Target: trafficking protein particle complex subunit 2, from a eukaryote (the sequence may be one domain of it)

Target sequence: MNSFFVMVGSDDTLLFENQVINNGKAASLASVGLSSGMDKADQKDVLTHFVLFSALDVVDEEMWRTQNMFLRKVDKFEEWEVSAFVTAGNIRFLILHDARNDDGIRTFFTRVYDLYMKMALNPFYKLNSPITSPSFAAKVRALADEHL

Starting minibinder, the first template: DDDEELDDEDIDFIIRAVKRFVRRFRRRRRRDDDDDDDHHHHGGGSLSWRRNPMDRMLELVESIAGSSSHGERKVIKVRRHVERQERRRDRRRQ

Structure prediction before any mutation:
Amino acid sequence: MNSFFVMVGSDDTLLFENQVINNGKAASLASVGLSSGMDKADQKDVLTHFVLFSALDVVDEEMWRTQNMFLRKVDKFEEWEVSAFVTAGNIRFLILHDARNDDGIRTFFTRVYDLYMKMALNPFYKLNSPITSPSFAAKVRALADEHL
Amino acid sequence: DDDEELDDEDIDFIIRAVKRFVRRFRRRRRRDDDDDDDHHHHGGGSLSWRRNPMDRMLELVESIAGSSSHGERKVIKVRRHVERQERRRDRRRQ
Repeated sequence: MNSFFVMVGSDDTLLFENQVINNGKAASLASVGLSSGMDKADQKDVLTHFVLFSALDVVDEEMWRTQNMFLRKVDKFEEWEVSAFVTAGNIRFLILHDARNDDGIRTFFTRVYDLYMKMALNPFYKLNSPITSPSFAAKVRALADEHL
Repeated sequence: DDDEELDDEDIDFIIRAVKRFVRRFRRRRRRDDDDDDDHHHHGGGSLSWRRNPMDRMLELVESIAGSSSHGERKVIKVRRHVERQERRRDRRRQ
């Protein structure tokens, strides 16, 4: 399963991103900016960010229709689906993925949410700030490798 | 590394993405126009979204139009699609 995971702050700020590429076919979505030959710092992930950012409108509507934090398959494009997890503080976790794995994605979101809550209780962490901790990133990657 | 250009299949894929999300594309763009209020006191973590992803996609689309005849034709076609959607919405509101 190939996946692109983002955490989006309540102010729509990108807090964190992580990707898992297990085969070359995920390259079609992620590599579009890379293969353009434009060699600009922000072109690498244009289509991925476009799809994920576009999904926020659906996530924000869907969260009013249910009390579940986990929102399965809120959006799709071609073979890609978007699943989401919305915290009480309106932090949105989104994953763009190319294979069905609802149980793995749910577990991943739940475990990442536990990590986020522990980090967010740190008095030195400012809400809606980027998550730059290498320890956090390593733990999220380990969880992605385990569950996705 | 830099010798691969977007082929016609890649261009078609990008254009399908734009057509799929065209309604949201306009909605997000309007919200960001109202967001010209430059509120960036220690907002450094927003750098990857600092440029609106919709505007970044518009730049890619413009690049496609300039890169090949296939790309130019596809971009013209999607612009007509967007214009037809706008005219339909205007008629329904009257």

Every structure and every binding effect described here is a computed prediction, not a measurement.

## F21→L

The mutation sits in helix 1 of the binder. In the template, F21 lies against F50, V51 and S54 of a target helix and against F77 of a neighboring strand. Leucine keeps the position greasy but is smaller and has no ring.

The predicted effect is strongly negative, and the template stays as it is. The prediction no longer settles on a clear placement for the mutant, so there are no new contacts to read for L21. A likely reason is that leucine fills less of the space between F50 and F77 and cannot offer them an aromatic face.

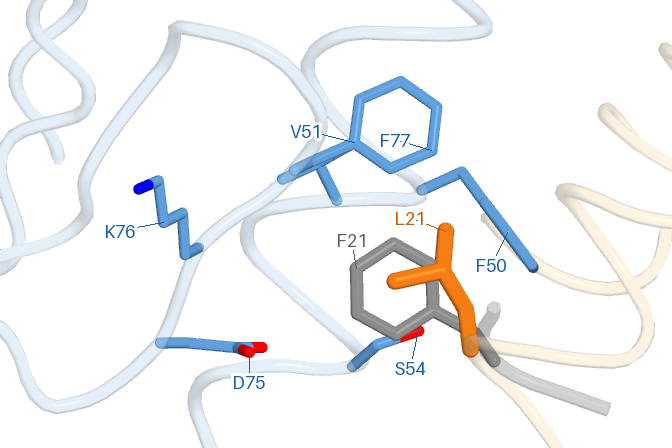
Close-up of F21→L, with the old side chain in gray, the new one in orange and the target's residues, including F50, V51, S54 and F77, in blue. Only one of the repeated predictions is pictured each time, with dashes for its possible hydrogen bonds; the text counts only contacts that most of the models share.

## S63→I

S63 is near the end of the binder's helix 2. In the template it makes no lasting contact with the target. The mutation replaces a small polar side chain with a larger, greasy one.

This mutant falls far behind the template in the prediction and is not carried forward. Its pose is unsettled, so I63 cannot be assigned any partners. The template's contacts do not explain so large a loss. One inference is that the extra bulk is poorly accommodated here, whether by the target or by the binder itself.

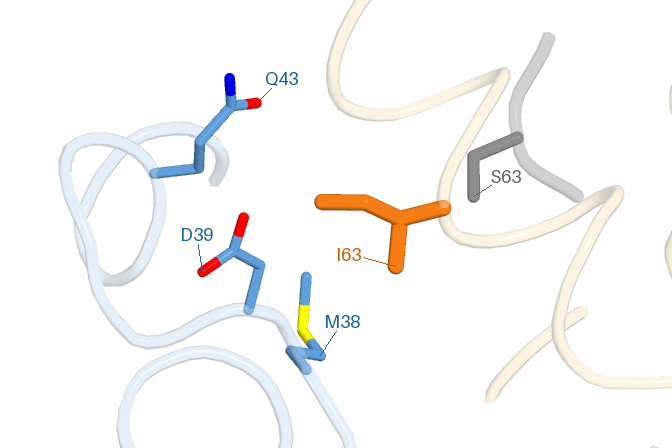
Close-up of S63→I, with the target's M38, D39 and Q43 drawn.

## A17→I

A17 is in helix 1, one turn before F21. Its small side chain rests on the target's F77. Isoleucine adds greasy bulk at a spot that already faces a greasy residue.

The mutation is predicted to be severely damaging, and the template is kept. No dependable pose emerges, so whatever I17 might touch remains unknown. The probable problem is size: alanine seems to let helix 1 lie close to the target, and a bulkier side chain may hold it off.

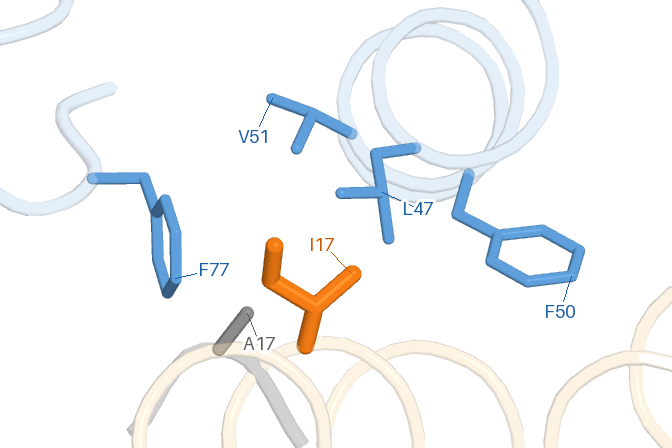
Close-up of A17→I, with the target's L47, F50, V51 and F77 drawn.

## A17→W

The same position is changed again, starting from the same template, where A17 rests on F77. Tryptophan is aromatic, like F77 itself, but is far larger than alanine.

In the prediction this mutant comes out far behind, and the template remains in place. Once more the binder has no trustworthy placement, so no contacts can be described for W17. The inference drawn from isoleucine fits here too: the space beside F77 appears too tight for a large side chain, aromatic or not.

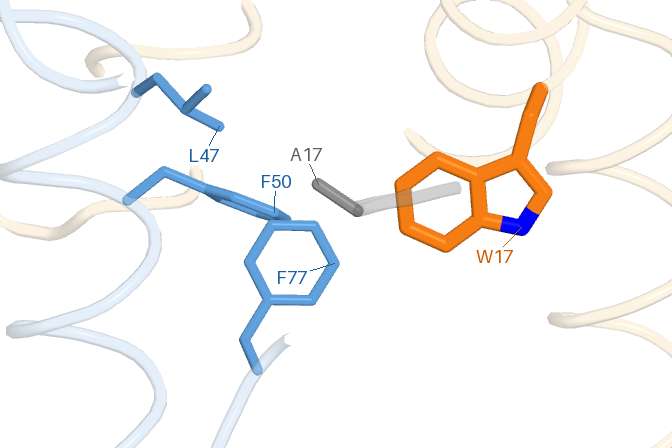
Close-up of A17→W, the mutant laid onto the template's pose, with the target's L47, F50 and F77 drawn.

## R24→F + R51→L + S63→D

Three mutations come together. R24, in helix 1, forms a salt bridge with the target's D75, and its side chain makes an H-bond to the backbone of S54, which it also lies against. R51, early in helix 2, only grazes D42. S63 has no lasting target contact.

The predicted effect is negative, and large. The template does not change. The pose is lost, so none of the new residues can be followed, and the three mutations cannot be told apart. R24→F is a reasonable suspect, because phenylalanine has no charge to pair with D75.

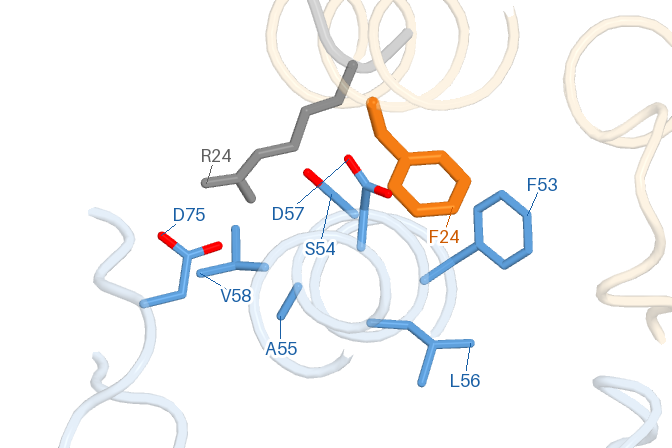
Close-up of R24→F, with the target's S54, D57 and D75 among the residues drawn.

## D1→N + R20→K + R31→K

D1, in the loop at the binder's start, touches nothing on the target. R20, in helix 1, has a salt bridge with D75, a side-chain H-bond to the backbone of K76, and packing against F77. R31, at the far end of helix 1, has a salt bridge with D57. Both arginines become lysines, so their positive charge is kept.

The combination is predicted to be advantageous, by a plain margin, and becomes the new template. K20 keeps only the H-bond to the backbone of K76. K31 has no lasting contact, and neither does N1. Elsewhere, R28 gains packing against L56. The contacts do not explain the gain, since more are lost than won, and no single mutation can be credited.

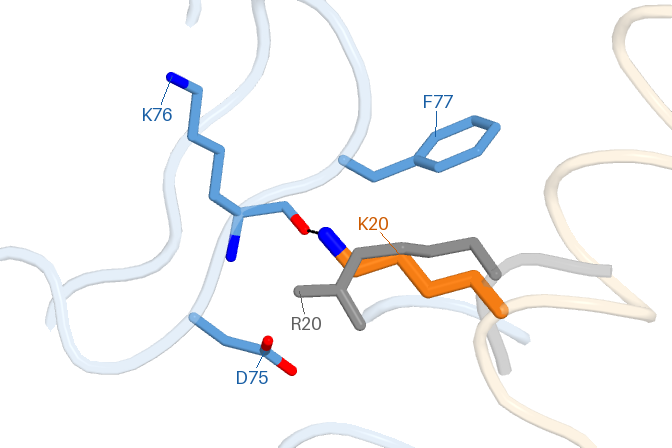
Close-up of R20→K, with the target's D75, K76 and F77 drawn.

## P53→T

From here the template carries N1, K20 and K31. P53 lies in the first part of helix 2, where it packs against the target's H49 and F53. Threonine is similar in size but polar, and lacks proline's rigid ring.

The mutant comes out ahead in the prediction, again by a plain margin, and takes over as the template. The whole pose shifts. T53 now sits against H49 and F50. The backbone of S46 forms an H-bond to T13, W49 forms one to H49, and R50 packs against F53. In exchange, A17 leaves F50, R24 no longer lies against S54, and W49 gives up an H-bond to the backbone of D12. The likely benefit is the new set of contacts around H49 and F53, which the shift makes possible.

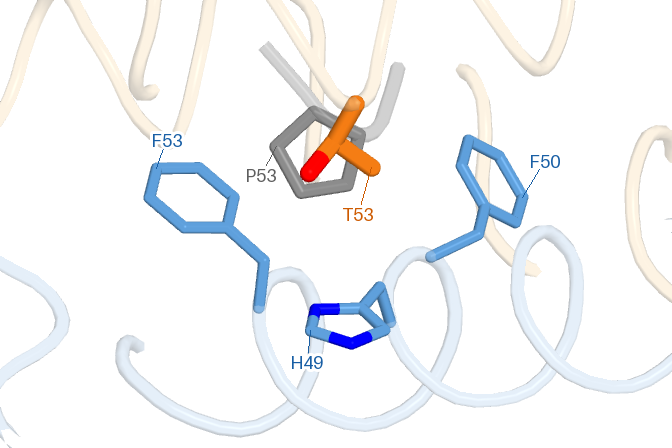
Close-up of P53→T, with the target's H49, F50 and F53 drawn.

## W49→I

W49 opens helix 2. In the current template it packs against V8, L14 and F53 of the target and makes an H-bond to H49. Isoleucine is greasy as well, but smaller, not aromatic, and unable to form a side-chain H-bond.

The mutation is predicted to be highly damaging, so the template is retained. This time the pose can be read. I49 still reaches L14 and F53, and also D12, but the contacts with V8 and H49 are gone. R50 gains a salt bridge with D12, A17 returns to F50 and R24 to S54. R28, however, loses its salt bridge with D12 and its packing on F53, and F25 also leaves F53. Isoleucine is probably too small, and too limited chemically, to replace the tryptophan.

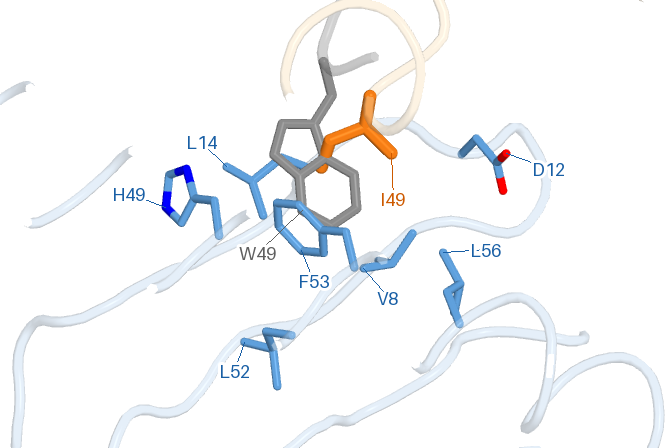
Close-up of W49→I, with the target's V8, L14, H49 and F53 among the residues drawn.

## F13→W + K20→H + F21→H

All three mutations are in helix 1. F13 packs against L47, F77 and E78. K20 makes a side-chain H-bond to the backbone of K76. F21 lies among F50, V51, S54 and F77.

Taken together they fall far behind in the prediction, and the template is unchanged. The pose does not hold, so the new side chains have no contacts to report. Nothing here isolates one mutation. Histidine at position 21 is a fair suspect, being more polar than phenylalanine in a mostly greasy setting.

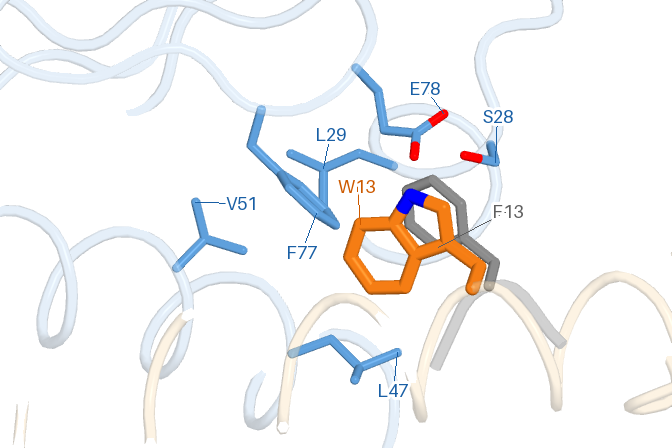
Close-up of F13→W, with the target's L29, L47, F77 and E78 among the residues drawn.

## R27→F

R27 is on helix 1, at the edge of the interface, where it makes only slight contact with the target's D57. Phenylalanine swaps its positive charge for a greasy ring.

The predicted effect is negative and large, and the template stays. F27 finds no lasting partner on the target. Around it, R24 loses the side-chain H-bond to the backbone of S54, and R28 loses its packing on F53 and L56, while F25 gains contact with S54. One inference is that a positive charge near D57 matters more than the slight contact suggests.

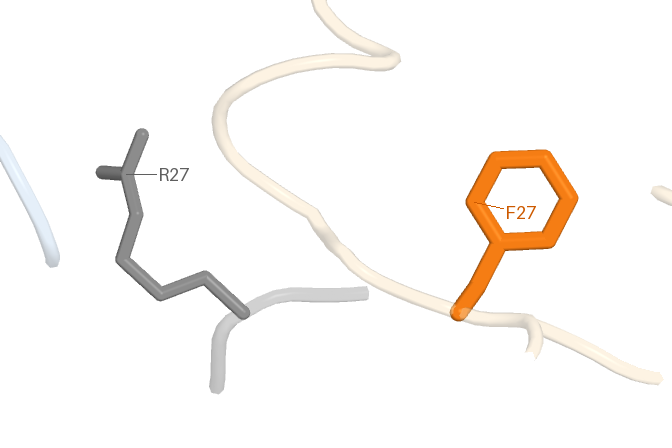
Close-up of R27→F, the old binder laid onto the new pose, with no target residue near enough to be drawn.

## R50→F + T53→H + E59→A

These mutations are spread along helix 2. R50 packs against F53, T53 against H49 and F50, and E59, farther along, against M38.

The set is predicted to be very damaging and is dropped. The mutant has no settled placement, so F50, H53 and A59 of the binder cannot be matched to target residues. The mutations are not separable. Histidine is larger than threonine, and crowding beside H49 and F50 is one possible cause.

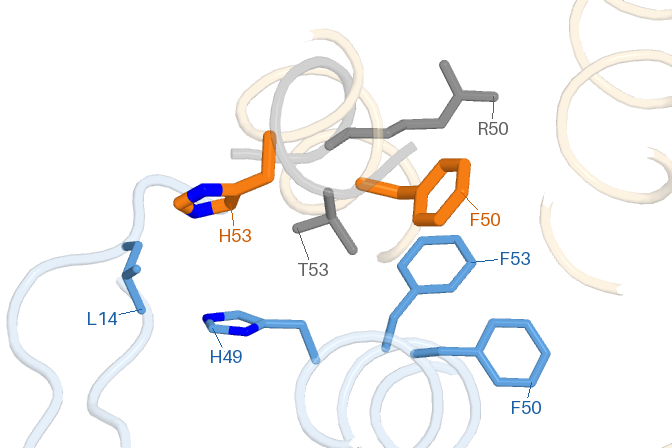
Close-up of T53→H and R50→F, with the target's L14, H49, F50 and F53 drawn.

## E4→R + R27→D + R56→W

E4, in the binder's opening loop, has no lasting contact in this template. R27 slightly touches D57. R56, in helix 2, forms a salt bridge with D45 and packs against V46.

The prediction places this mutant far behind, and the template is not replaced. No reliable pose remains from which to read new contacts. Charge offers a plausible account: D27 would put a negative charge near D57, and W56 has no charge to pair with D45. Which of the three mutations does the harm stays open.

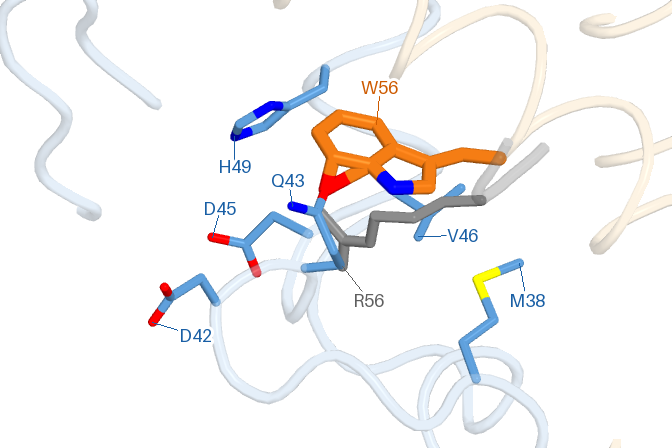
Close-up of R56→W, with the target's D42, D45, V46 and H49 among the residues drawn.

## V22→I + R24→K + R56→Y

V22, in helix 1, just brushes F50. R24 has its salt bridge with D75 and a side-chain H-bond to the backbone of S54. R56 pairs with D45 and packs on V46. Lysine preserves the charge at 24, while tyrosine removes it at 56.

Predicted binding drops sharply, and the template holds its place. The new side chains cannot be located with any assurance. The lost charge at 56 is the easiest cause to propose, but the mutations arrive together, and the other two are not cleared.

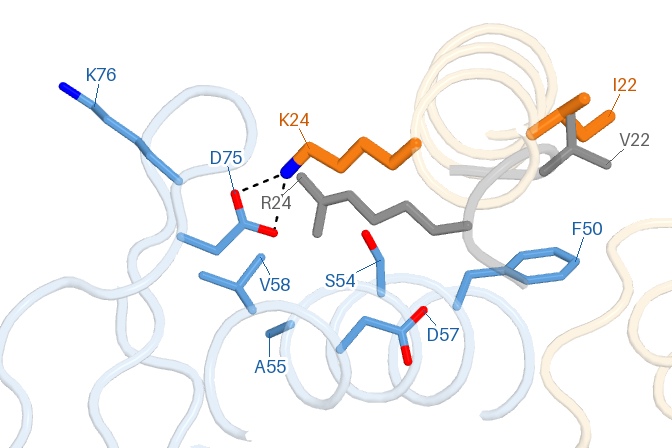
Close-up of R24→K and V22→I, with the target's F50, S54, D57 and D75 among the residues drawn.

## A17→R + S46→D + R50→K

A17 rests on F77. S46, in the loop before helix 2, makes a side-chain H-bond to the backbone of D11, a backbone H-bond to T13, and packs against D12. R50 packs on F53.

The predicted effect is strongly negative, so the earlier template carries on. The pose is again undefined. Arginine at 17 is the likeliest cause, since it is much larger than alanine and the bulky I17 and W17 each failed alone in the prediction. The contributions of D46 and K50 are unknown.

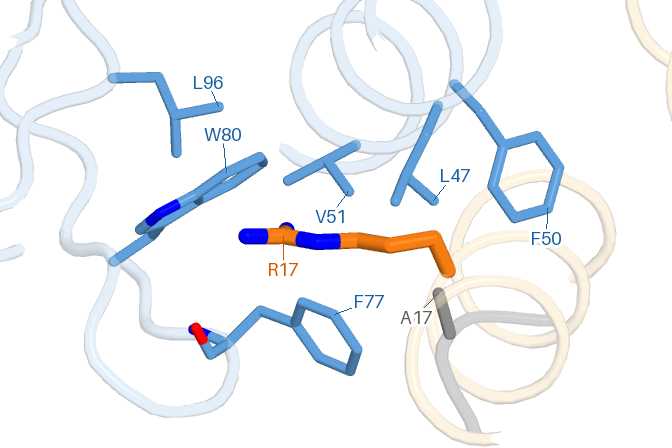
Close-up of A17→R, the mutant laid onto the template's pose, with the target's L47, F50, V51 and F77 among the residues drawn.

## I64→N

I64 is near the end of helix 2 and has no lasting contact with the target. Asparagine exchanges a greasy side chain for a polar one of moderate size.

The mutation is predicted to be greatly damaging, and the template is kept. The mutant has no clear pose. Target contacts cannot explain this, as the template has none here. Perhaps I64 supports the binder's own fold, where a polar side chain would serve poorly.

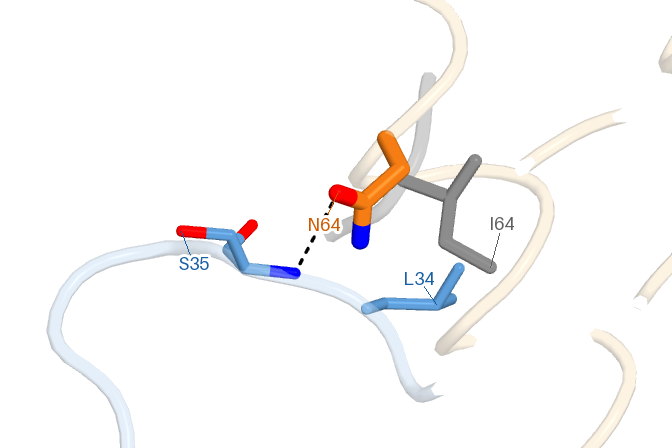
Close-up of I64→N, with the target's L34 and S35 drawn.

## G45→L + E59→Y + S63→A

G45, in the loop before helix 2, grazes T13. E59 packs against M38, and S63 lightly meets S36.

The combination is predicted to be tolerated: it finishes roughly level with the template, which therefore stays. L45 still only grazes T13, while Y59 and A63 have no lasting contacts. W49 gains packing on H49. The contact between E59 and M38 is probably worth little, though a small loss could be hidden by a small gain elsewhere in the set.

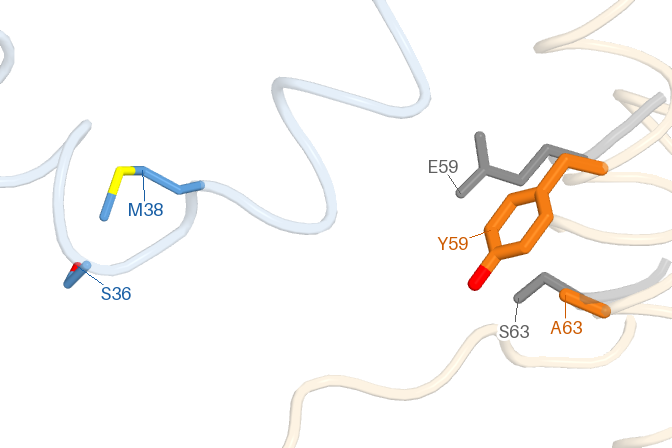
Close-up of E59→Y and S63→A, with the target's S36 and M38 drawn.

## G44→R + S46→G + L58→V

G44 is in the loop and L58 in helix 2, and neither has a lasting target contact. S46 has the H-bonds to T13 and to the backbone of D11, along with packing on D12.

In the prediction this mutant comes out plainly ahead and becomes the template. None of the three new residues holds a lasting target contact, and those of S46 disappear. The gains are elsewhere: R56 forms a salt bridge with D42, and R28 packs against D57. The added charge pairing may help, but the contacts do not show which mutation brings it about.

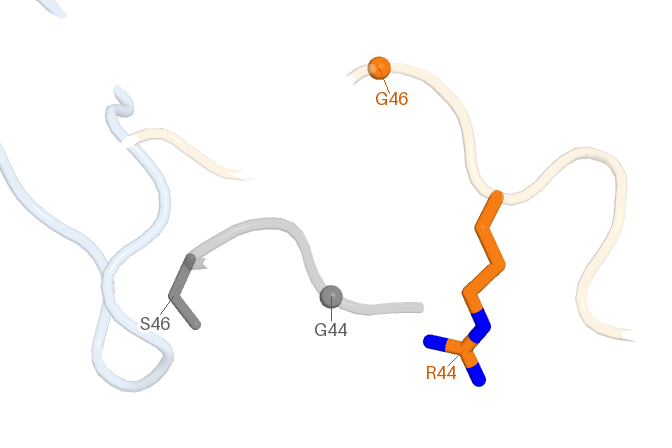
Close-up of S46→G and G44→R, the old binder laid onto the new pose, with no target residue near enough to be drawn.

## A17→L + M57→L + S63→D

The template now also carries R44, G46 and V58. A17 rests on F77. M57, in helix 2, packs against V46, L47 and F50. S63 lightly touches L34 and S36.

The predicted effect is negative, a plain loss rather than a collapse, and the template stands. L17 reaches L47, F50, V51 and F77, but F13 loses S28, L29 and L47. L57 keeps V46 and F50 without L47, and D63 only grazes M38. K20 gains F77, and L60 gains L47. Leucine's extra bulk at 17 may displace F13, although the three mutations are not separated.

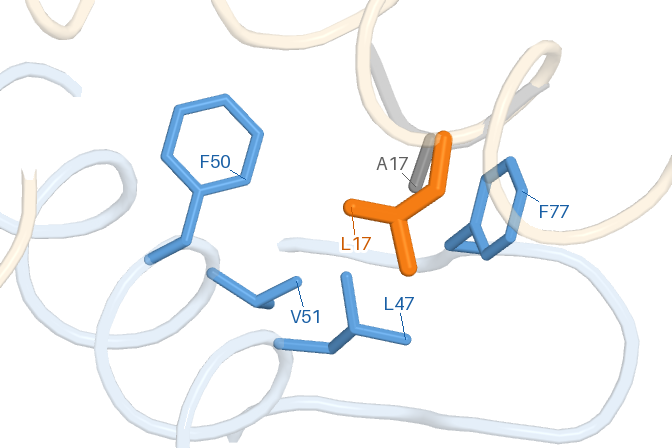
Close-up of A17→L, with the target's L47, F50, V51 and F77 drawn.

## The final binder

The best design overall is the template formed by G44→R + S46→G + L58→V, which also carries D1→N, R20→K, R31→K and P53→T. It is predicted to be far better than the starting binder, with a confidently modelled interface.

Final sequence: NDDEELDDEDIDFIIRAVKKFVRRFRRRRRKDDDDDDDHHHHGRGGLSWRRNTMDRMVELVESIAGSSSHGERKVIKVRRHVERQERRRDRRRQ

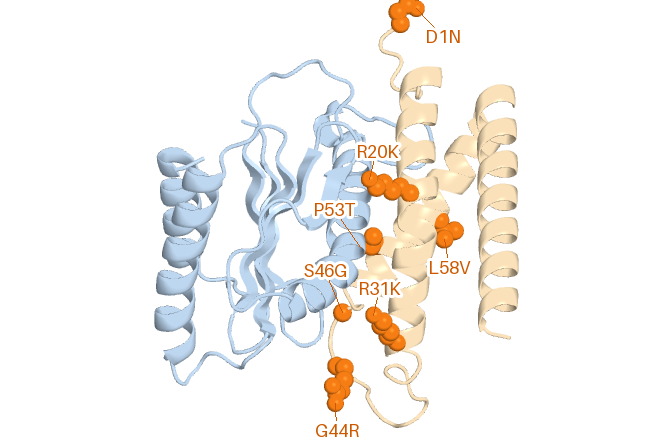
The whole final complex, with the target in pale blue, the binder in pale orange and the side chains that differ from the start shown as orange spheres.

## What this target wants from a binder

The predictions favor two binder helices that set greasy side chains against the target's L47, F50, F53 and F77, with positive charges around them. In helix 1, F21 is best left as phenylalanine: leucine alone is predicted to fail badly, and histidine fails in company. F13 and F25 also look useful from their contacts, but neither is tested alone. Position 17 favors alanine. Isoleucine and tryptophan each fail alone, and arginine and leucine fall behind within larger sets.

In helix 2, position 49 favors tryptophan, which combines broad packing with an H-bond to H49. Threonine is predicted to be better than proline at 53. M57 sits well against V46, L47 and F50, though its replacement is never isolated.

The target's acidic residues favor arginine nearby. In the final model R16 pairs with E78, R24 with D75, R28 with D12, D57 and D60, and R56 with D42. Only the R27 position has a test of its own, where losing the charge is predicted to be costly. Replacements at 24 and 56 fail only in combinations, so the case there is weaker. At 20 and 31, lysine is acceptable in a successful set.

What to avoid, on these predictions, is bulk at 17, a smaller side chain at 21 or 49, and loss of positive charge facing the acidic patches. Residues without target contacts also need care: S63→I and I64→N are both predicted to be very damaging, for reasons the interface does not show.